# Reading an antibody interface on a Pseudomonas glycosyl transferase family protein

The binder covers a patch of short helices, loops and the edge of a strand, where charged side chains lie among prolines and leucines. The target is a glycosyl transferase family protein from Pseudomonas syringae group genomosp. 7, possibly just one domain of it. The binder is an antibody Fv, numbered sequentially along each chain. All structures and binding effects here are computed, not measured.

Target: MSFLPLTDKVHALQLQGRQVALFQPSERLAGAIVFYSQSLLETLASDRQLNSFLANADKNVAVMESLQVPRPPLRIIDSVKVGERSYYFVSQAPMAVDN

Starting design: VH: EVQLVQSGAEVKKPGASVKVSCKASGYFFIIYLIYWVRQAPGQGLEWIGEIQVLNGKTNFNEKFKSRATLTVDTSTSTAYLELSSLRSEDTAVYYCARNGRDYYWGQGTLVTVSS VL: DIQMTQSPSSLSASVGDRVTITCKASQNIYYAVAWFQQKPGKAPKGLIRSADTLESGVPSRFSGSGSGTDFTLTISSLQPEDFATYYCQQDYSDTVTFGQGTKVEIK

In silico complex, binder last:
Amino acid sequence: MSFLPLTDKVHALQLQGRQVALFQPSERLAGAIVFYSQSLLETLASDRQLNSFLANADKNVAVMESLQVPRPPLRIIDSVKVGERSYYFVSQAPMAVDN
Amino acid sequence: EVQLVQSGAEVKKPGASVKVSCKASGYFFIIYLIYWVRQAPGQGLEWIGEIQVLNGKTNFNEKFKSRATLTVDTSTSTAYLELSSLRSEDTAVYYCARNGRDYYWGQGTLVTVSS
Amino acid sequence: DIQMTQSPSSLSASVGDRVTITCKASQNIYYAVAWFQQKPGKAPKGLIRSADTLESGVPSRFSGSGSGTDFTLTISSLQPEDFATYYCQQDYSDTVTFGQGTKVEIK
């Protein structure tokens, strides 16, 4: 299976000035990112790290490997399937700024 | 196989410092973070803090922030907790744990603080 | 700090019983709950992360549910090896906190 479609989406986001991190990645996902991107993305190990990272919703995007669709307050901005696993690109819905 | 192997038991006097090591194996050490948790005799679990191995960033329970130092040595895949100005109420089993995907815990290190 | 209140503090049950342990957070933590099992003299062992995700190698009789402030760990058919203390944990806020623990005793 090729992770190239996933890493292409990561690169596209980075070209847009977005910062991309991996949420609780498998070693397979983390290894694939290094192989195809020749860079090591920040990893988010806990829900707190994810929440803190995504607080900058305009800039920050996390990659989640999930058998289920990510749950609120996460917003899916893109997804890709690699083999039997789905990968979601998520941000946090902006909440405090809309007045 | 993921393993976290901690250093042996310590006996310290009040006012001293202790440094507990936690050697990780069986996974890419830099991907996940290391928690430190303690458990006083007969008590529940108390989080001390965490370190993100990749960048050295730490976060602490405010109770320990002034006395605890968390470090890592990536060349040996080892995390360290140093706790200074020890008191008798610091007597506990100290655990390291990997947080990220599945949790894995070290076997624990008993630190006894007595005069 | 977000407080995690477990109930009951202890319970006695027979092999084969369904066991339910609850954990209540002092504020909305969405799904940021993990559950741990600890046997006397041993390190804790992870069971559930993110409220309902079973950790690798954990028997399917364990399940987690809930969101927001109310969370549940269920053991569908208690086995002799499930005699232990169970802890919930939140990691939504700046600090990580644990529940007080629930001791499960076999009758």

Each candidate makes replacements in the current lead, which at first is the starting design.

## Candidate 1

Problem: Heavy-chain Gly100 in CDR-H3 grazes target Gln24 and Ala45. The backbone of light-chain Ser93 in CDR-L3 hydrogen-bonds to target Arg48. Do Gly100Gln and Ser93Val enhance predicted binding?

Solution: No, it is about the same, and the lead stays. Gln100 packs against target Gln24 and Ala45, while Val93 loses the hydrogen bond. Light-chain Asp91 gains a salt bridge to target Arg48, but CDR-H1 loosens, so gains and losses may cancel.

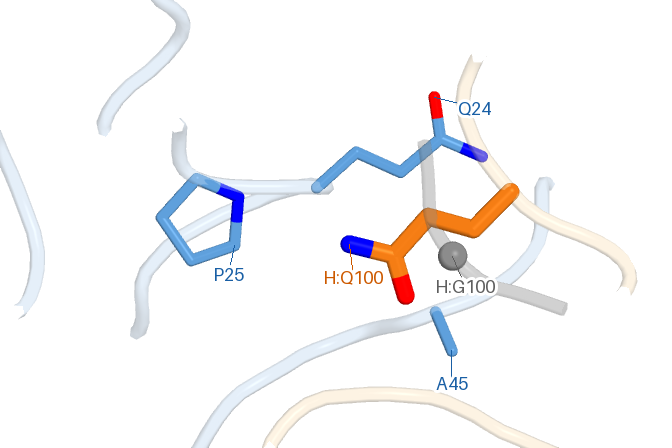
Heavy-chain Gly100Gln near target Gln24, Pro25 and Ala45, with the old side chain gray, the new one orange and target residues blue. In every panel, a dashed line is a polar contact in that particular model; some don't hold up in repeat predictions, and the text doesn't count them.

## Candidate 2

Problem: Light-chain Tyr31 in CDR-L1 lies against target Arg71. Is predicted binding lower or higher after Tyr31Asp?

Solution: Much lower, and the lead stays. The complex cannot be placed reliably. Although aspartate complements arginine's charge, it probably cannot replace the ring's broad contact.

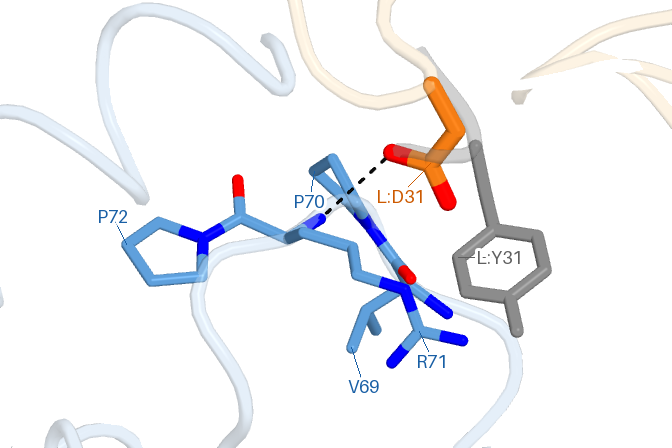
Light-chain Tyr31Asp near target Pro70, Arg71 and Pro72.

## Candidate 3

Problem: Heavy-chain Tyr35 brushes target Ser46. Heavy-chain Arg101 in CDR-H3 hydrogen-bonds to the target's Gln24 backbone, packs against its Ser26 and salt-bridges its Glu65. Can I order Tyr35Phe with Arg101Ala and expect to keep binding?

Solution: No, predicted binding drops sharply, so neither is kept. No dependable arrangement emerges. Losing arginine's reach and charge is a plausible cause, though the missing tyrosine hydroxyl may contribute.

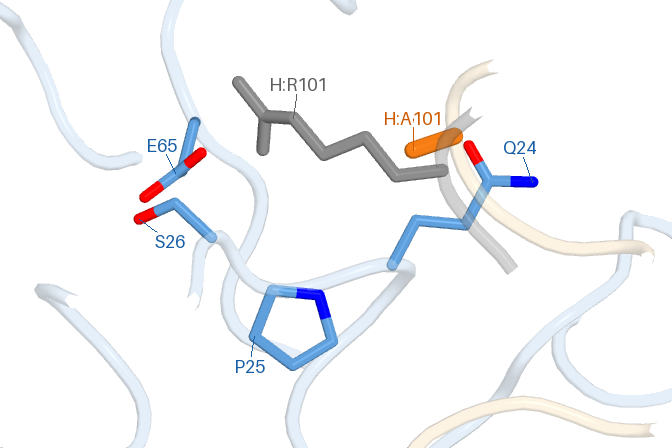
Heavy-chain Arg101Ala near target Gln24, Ser26 and Glu65.

## Candidate 4

Problem: Heavy-chain Ile31 in CDR-H1 packs against target Glu27 and Ala30, with a backbone hydrogen bond to target Thr43. Light-chain Tyr31 rests on target Arg71. What consequence do heavy-chain Ile31Leu and light-chain Tyr31Lys have for predicted binding?

Solution: Essentially none, and the lead stays. Leucine keeps the packing but loses the hydrogen bond, and lysine settles against target Pro70. A new salt bridge from light-chain Asp91 to target Arg48 may offset the losses.

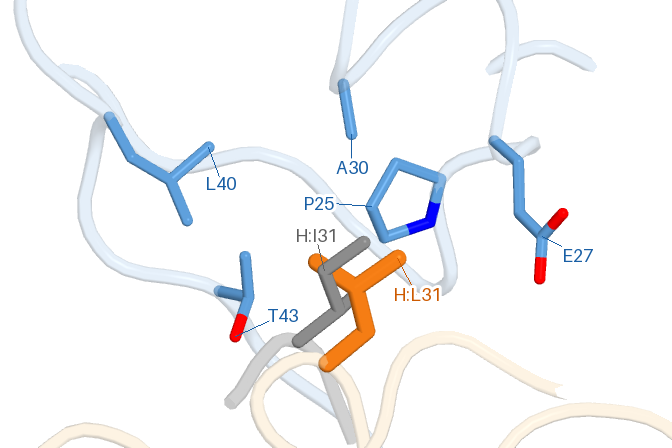
Heavy-chain Ile31Leu near target Glu27, Ala30 and Thr43.

## Candidate 5

Problem: Heavy-chain Asn99 in CDR-H3 only skims target Ala45 and Ser46. After Asn99Asp, is the binder predicted to attach better?

Solution: Yes, it attaches better in the model, and this becomes the current lead. Asp99 forms a salt bridge with target Arg48, which already pairs with heavy-chain Glu50. Adding a complementary charge with almost no change in size probably explains the gain. CDR-H1 also packs more extensively.

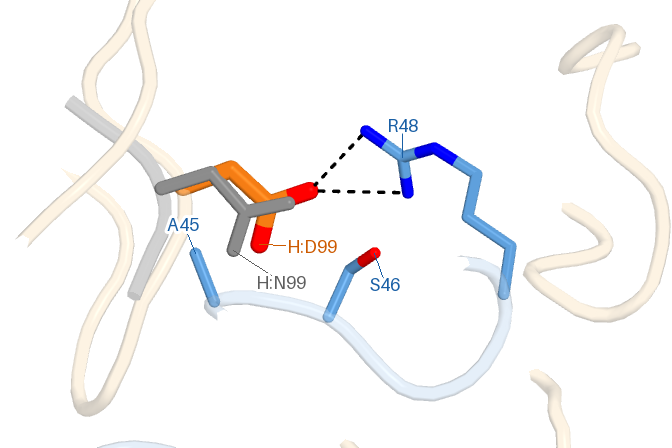
Heavy-chain Asn99Asp near target Ala45, Ser46 and Arg48.

## Candidate 6

Problem: Heavy-chain Phe28 in CDR-H1 packs against target Glu27 and Ala30, its backbone hydrogen-bonding to that glutamate. Heavy-chain Leu54 in CDR-H2 meets target Leu40 and Glu42. Do Phe28Met and Leu54Arg enhance predicted binding?

Solution: No, it is about unaltered, and neither is kept. Arg54 salt-bridges target Glu42 and hydrogen-bonds to the target's Leu40 backbone, while Met28 loses target Ala30. The polar gains may only balance lost packing.

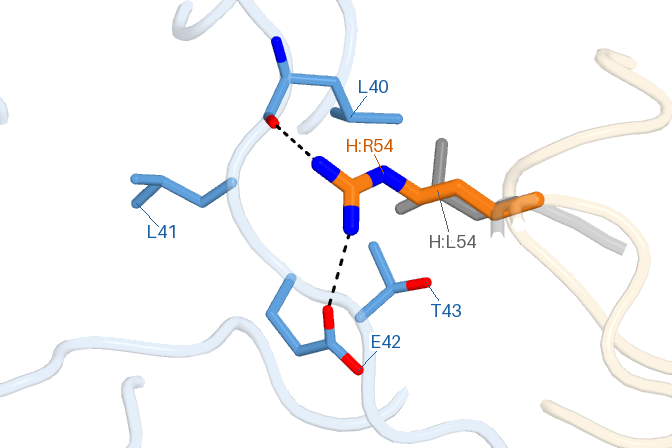
Heavy-chain Leu54Arg near target Leu40, Glu42 and Thr43.

## Candidate 7

Problem: Light-chain Tyr30 in CDR-L1 sits against target Pro73. Is predicted binding lower or higher after Tyr30Ser?

Solution: Lower, so the tyrosine stays. Serine hardly reaches the proline, and heavy-chain Gln52 loses a hydrogen bond to the target's Thr43 backbone. Aromatic rings pack well against proline, and serine is probably too small to substitute.

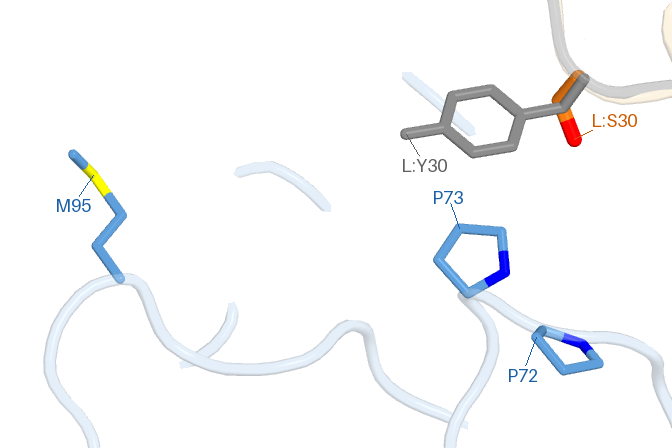
Light-chain Tyr30Ser near target Pro72 and Pro73.

## Candidate 8

Problem: Heavy-chain Glu50 in CDR-H2 salt-bridges target Arg48, and light-chain Asp52 in CDR-L2 does the same with target Arg71. Can I order Glu50Val with Asp52Arg and expect to keep binding?

Solution: No, predicted binding falls steeply, and the lead stays. The model finds no trustworthy complex. Both target arginines lose an acidic partner and one now faces a like charge, a likely explanation that cannot be divided between the replacements.

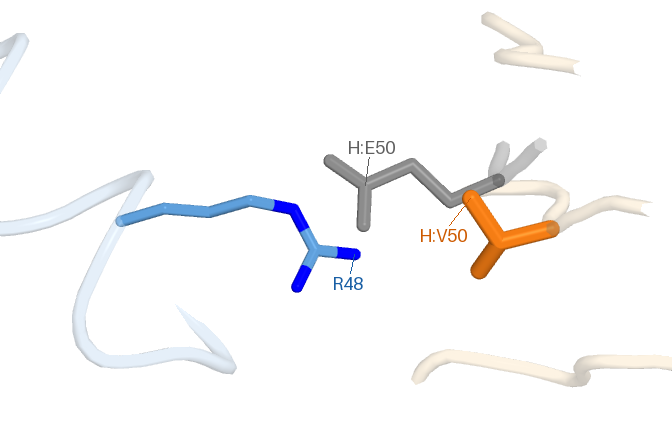
Heavy-chain Glu50Val near target Arg48.

## Candidate 9

Problem: Heavy-chain Phe28 and Ile31 both pack against target Glu27 and Ala30, and Ile31 also contacts target Thr43. What consequence do Phe28Met and Ile31Leu have for predicted binding?

Solution: It becomes stronger, and the pair enters the current lead. Met28 keeps its contacts with target Glu27, and Leu31 packs against target Glu27 and Ala30. Several hydrogen bonds disappear, so the contacts do not explain the gain. Each replacement appeared earlier in a neutral pair, and neither earns sole credit.

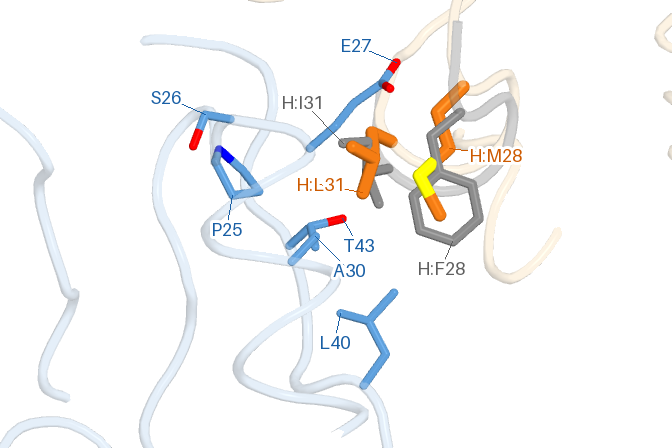
Heavy-chain Phe28Met and Ile31Leu near target Glu27, Ala30 and Thr43.

## Candidate 10

Problem: Heavy-chain Leu33 in CDR-H1 packs against target Ala45 and Gln49, while heavy-chain Arg101 links target Gln24, Ser26 and Glu65. After Leu33Phe and Arg101Tyr, is the binder predicted to attach better?

Solution: No, far less well, and both are dropped. The binder's position becomes uncertain. Tyrosine cannot form the salt bridge, and phenylalanine may crowd the space that leucine fills.

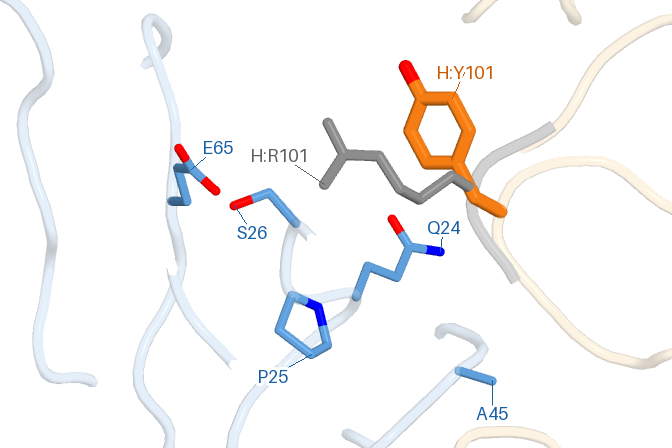
Heavy-chain Arg101Tyr near target Gln24, Ser26 and Glu65.

## Candidate 11

Problem: Heavy-chain Tyr27 in CDR-H1 lightly touches target Glu27. Light-chain Asp94 in CDR-L3 grazes target Arg48 and Ser52. Do Tyr27Glu and Asp94Thr enhance predicted binding?

Solution: Yes, and this becomes the current lead. The new contacts offer little explanation: heavy-chain Glu27 sits near the like-charged target Glu27, and Thr94 remains peripheral. The benefit may be indirect, since heavy-chain Tyr35 now packs against target Arg48 and heavy-chain Arg101 against target Gln24.

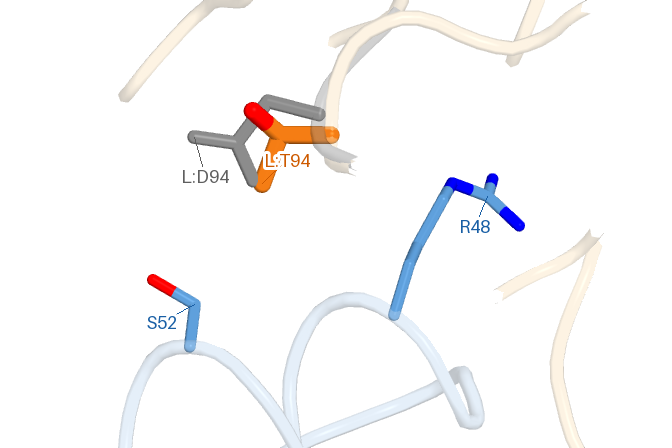
Light-chain Asp94Thr near target Arg48 and Ser52.

## Candidate 12

Problem: Heavy-chain Met28 rests on target Glu27, and light-chain Gln89 in CDR-L3 just reaches target Arg48. Is predicted binding lower or higher after Met28Leu and Gln89Arg?

Solution: Much lower, and the lead stays. Leu28 preserves the packing, Arg89 makes no lasting target contact, and heavy-chain Tyr35 parts from target Arg48. A positive charge may disturb that arginine's acidic surroundings, though neither replacement is tested alone.

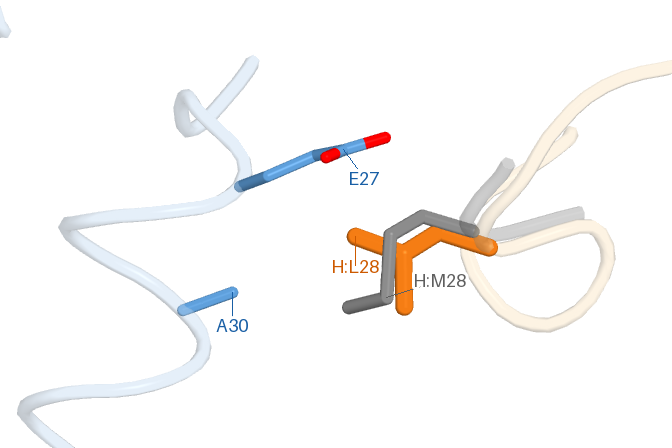
Heavy-chain Met28Leu near target Glu27 and Ala30.

## Candidate 13

Problem: Heavy-chain Arg101 engages target Gln24, Ser26 and Glu65, and light-chain Tyr31 packs against target Arg71. Can I order Arg101Lys with Tyr31Leu and expect to keep binding?

Solution: No, a large drop is predicted, and neither is kept. Lys101 only brushes target Gln24 and Ala45, and Leu31 only brushes target Pro72. Lysine keeps the charge yet loses the salt bridge and hydrogen bond, suggesting that arginine's shape matters. The lost ring may also contribute.

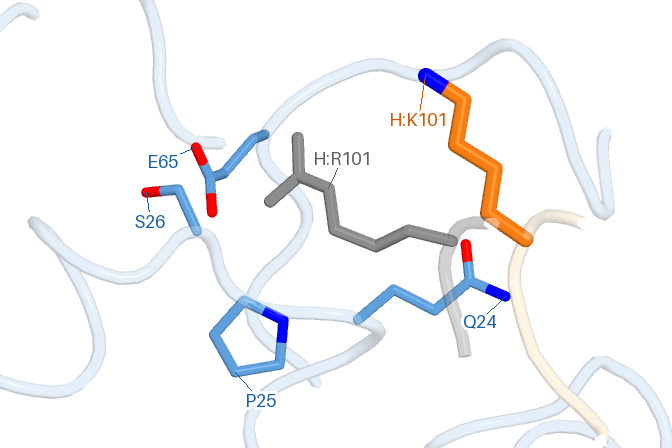
Heavy-chain Arg101Lys near target Gln24, Ser26 and Glu65.

## Candidate 14

Problem: Light-chain Tyr31 lies against target Arg71. What consequence does Tyr31Arg alone have for predicted binding?

Solution: It becomes much weaker, with no reliable docking, and the lead stays. Repulsion is possible, but aspartate also fares badly here and lysine is tolerated in one pair. Charge alone therefore cannot explain the pattern, and losing the ring probably matters.

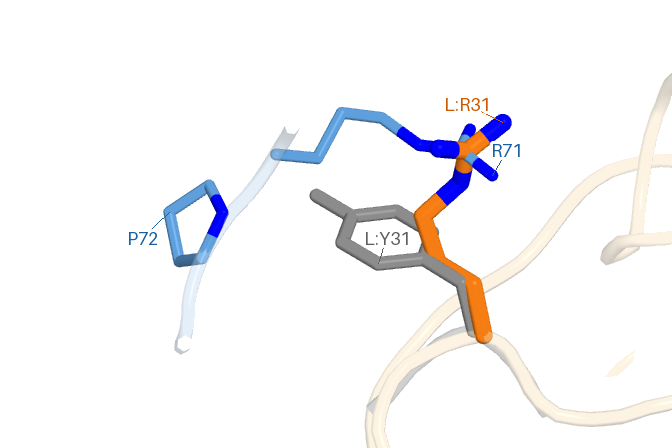
Light-chain Tyr31Arg, overlaid on the current lead's structure, near target Arg71 and Pro72.

## Candidate 15

Problem: Heavy-chain Met28 packs against target Glu27, and heavy-chain Leu31 against target Ala30. After Met28Glu and Leu31Val, is the binder predicted to attach better?

Solution: No, less well, and the lead stays. Glu28 scarcely meets target Glu27, and Val31 leaves target Ala30, only grazing target Pro25 and Ala45. Like-charge repulsion and valine's shorter reach could each loosen the packing on this helix.

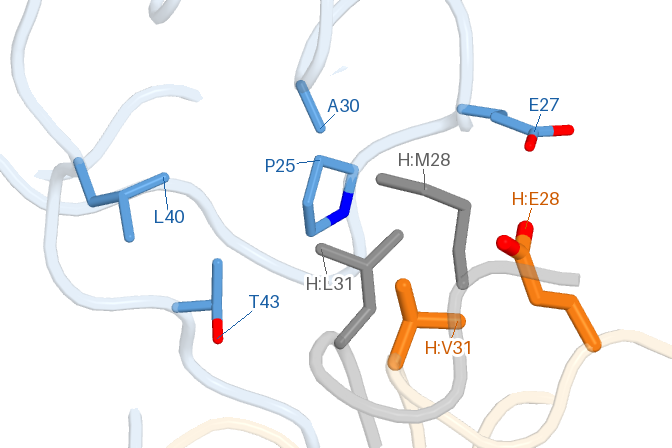
Heavy-chain Met28Glu and Leu31Val near target Pro25, Glu27 and Ala30.

## Candidate 16

Problem: Heavy-chain Arg101 contacts target Gln24, Ser26 and Glu65. Light-chain Ser50 in CDR-L2 hydrogen-bonds to target Asp47 and, through backbone, to target Arg71. Do Arg101Tyr and Ser50Thr enhance predicted binding?

Solution: No, they reduce it, and both are dropped. Thr50 preserves serine's bonds. Tyr101 packs against target Gln24 and hydrogen-bonds to the target's Pro25 backbone, but the salt bridge is gone. That loss is the likelier cause and fits the other replacements at this position.

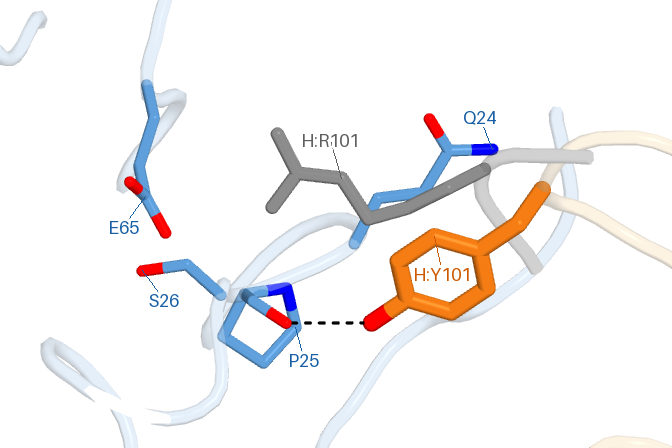
Heavy-chain Arg101Tyr near target Gln24, Pro25 and Glu65.

## Candidate 17

Problem: Heavy-chain Leu31 packs against target Ala30. Light-chain Tyr92 in CDR-L3 packs against target Asn51 and makes a backbone hydrogen bond to it. Is predicted binding lower or higher after Leu31Ile and Tyr92Leu?

Solution: Much lower, and the lead stays. Leu92 retains both contacts, while Ile31 loses target Ala30, as valine does. Yet isoleucine reaches that alanine in the starting design, so its fit may depend on its neighbors. The contacts do not account for so large a drop.

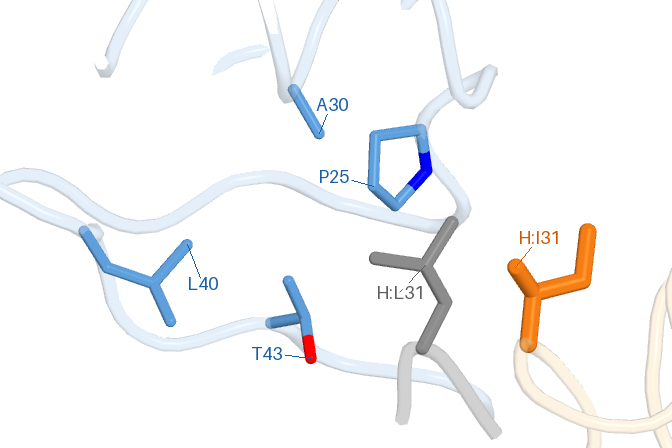
Heavy-chain Leu31Ile near target Pro25, Ala30 and Thr43.

## What this target wants from a binder

The best design is candidate 11, carrying heavy-chain Tyr27Glu, Phe28Met, Ile31Leu and Asn99Asp with light-chain Asp94Thr. Its predicted binding is far better than the starting design's, though the modelled interface is only moderately confident.

Final design: VH: EVQLVQSGAEVKKPGASVKVSCKASGEMFILYLIYWVRQAPGQGLEWIGEIQVLNGKTNFNEKFKSRATLTVDTSTSTAYLELSSLRSEDTAVYYCARDGRDYYWGQGTLVTVSS VL: DIQMTQSPSSLSASVGDRVTITCKASQNIYYAVAWFQQKPGKAPKGLIRSADTLESGVPSRFSGSGSGTDFTLTISSLQPEDFATYYCQQDYSTTVTFGQGTKVEIK

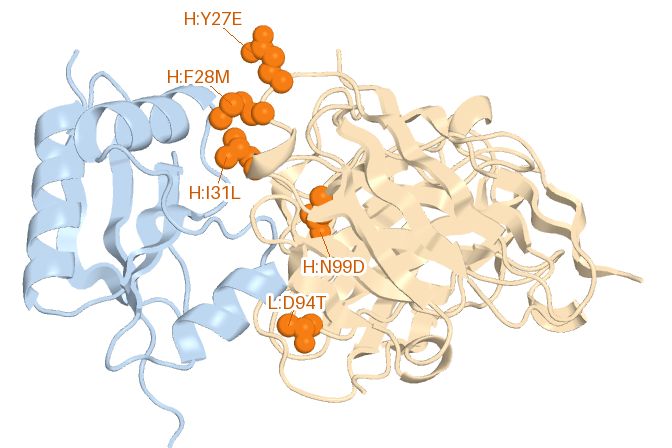
The whole final complex, with the target pale blue, the binder pale orange and side chains that differ from the start as orange spheres.

The predictions favor acidic partners around target Arg48: heavy-chain Glu50 and Asp99 and light-chain Asp91, supported by packing from heavy-chain Tyr35. Asp99 is the only gain traced to a single replacement.

Along the target's Arg71 to Pro73 loop, they favor tyrosines at light-chain positions 30 and 31, with light-chain Asp52 supplying the salt bridge. Near target Gln24 and Glu65, they favor arginine at heavy-chain 101, although it is never replaced alone. On the helix bearing target Glu27 and Ala30, they favor heavy-chain Met28 and Leu31 together.

The predictions argue against shrinking light-chain Tyr30 or putting aspartate or arginine at light-chain 31. With less certainty, since those replacements come in pairs, they also discourage removing acidic partners from the target's arginines, adding positive charge beside them, or treating lysine as a substitute for heavy-chain Arg101.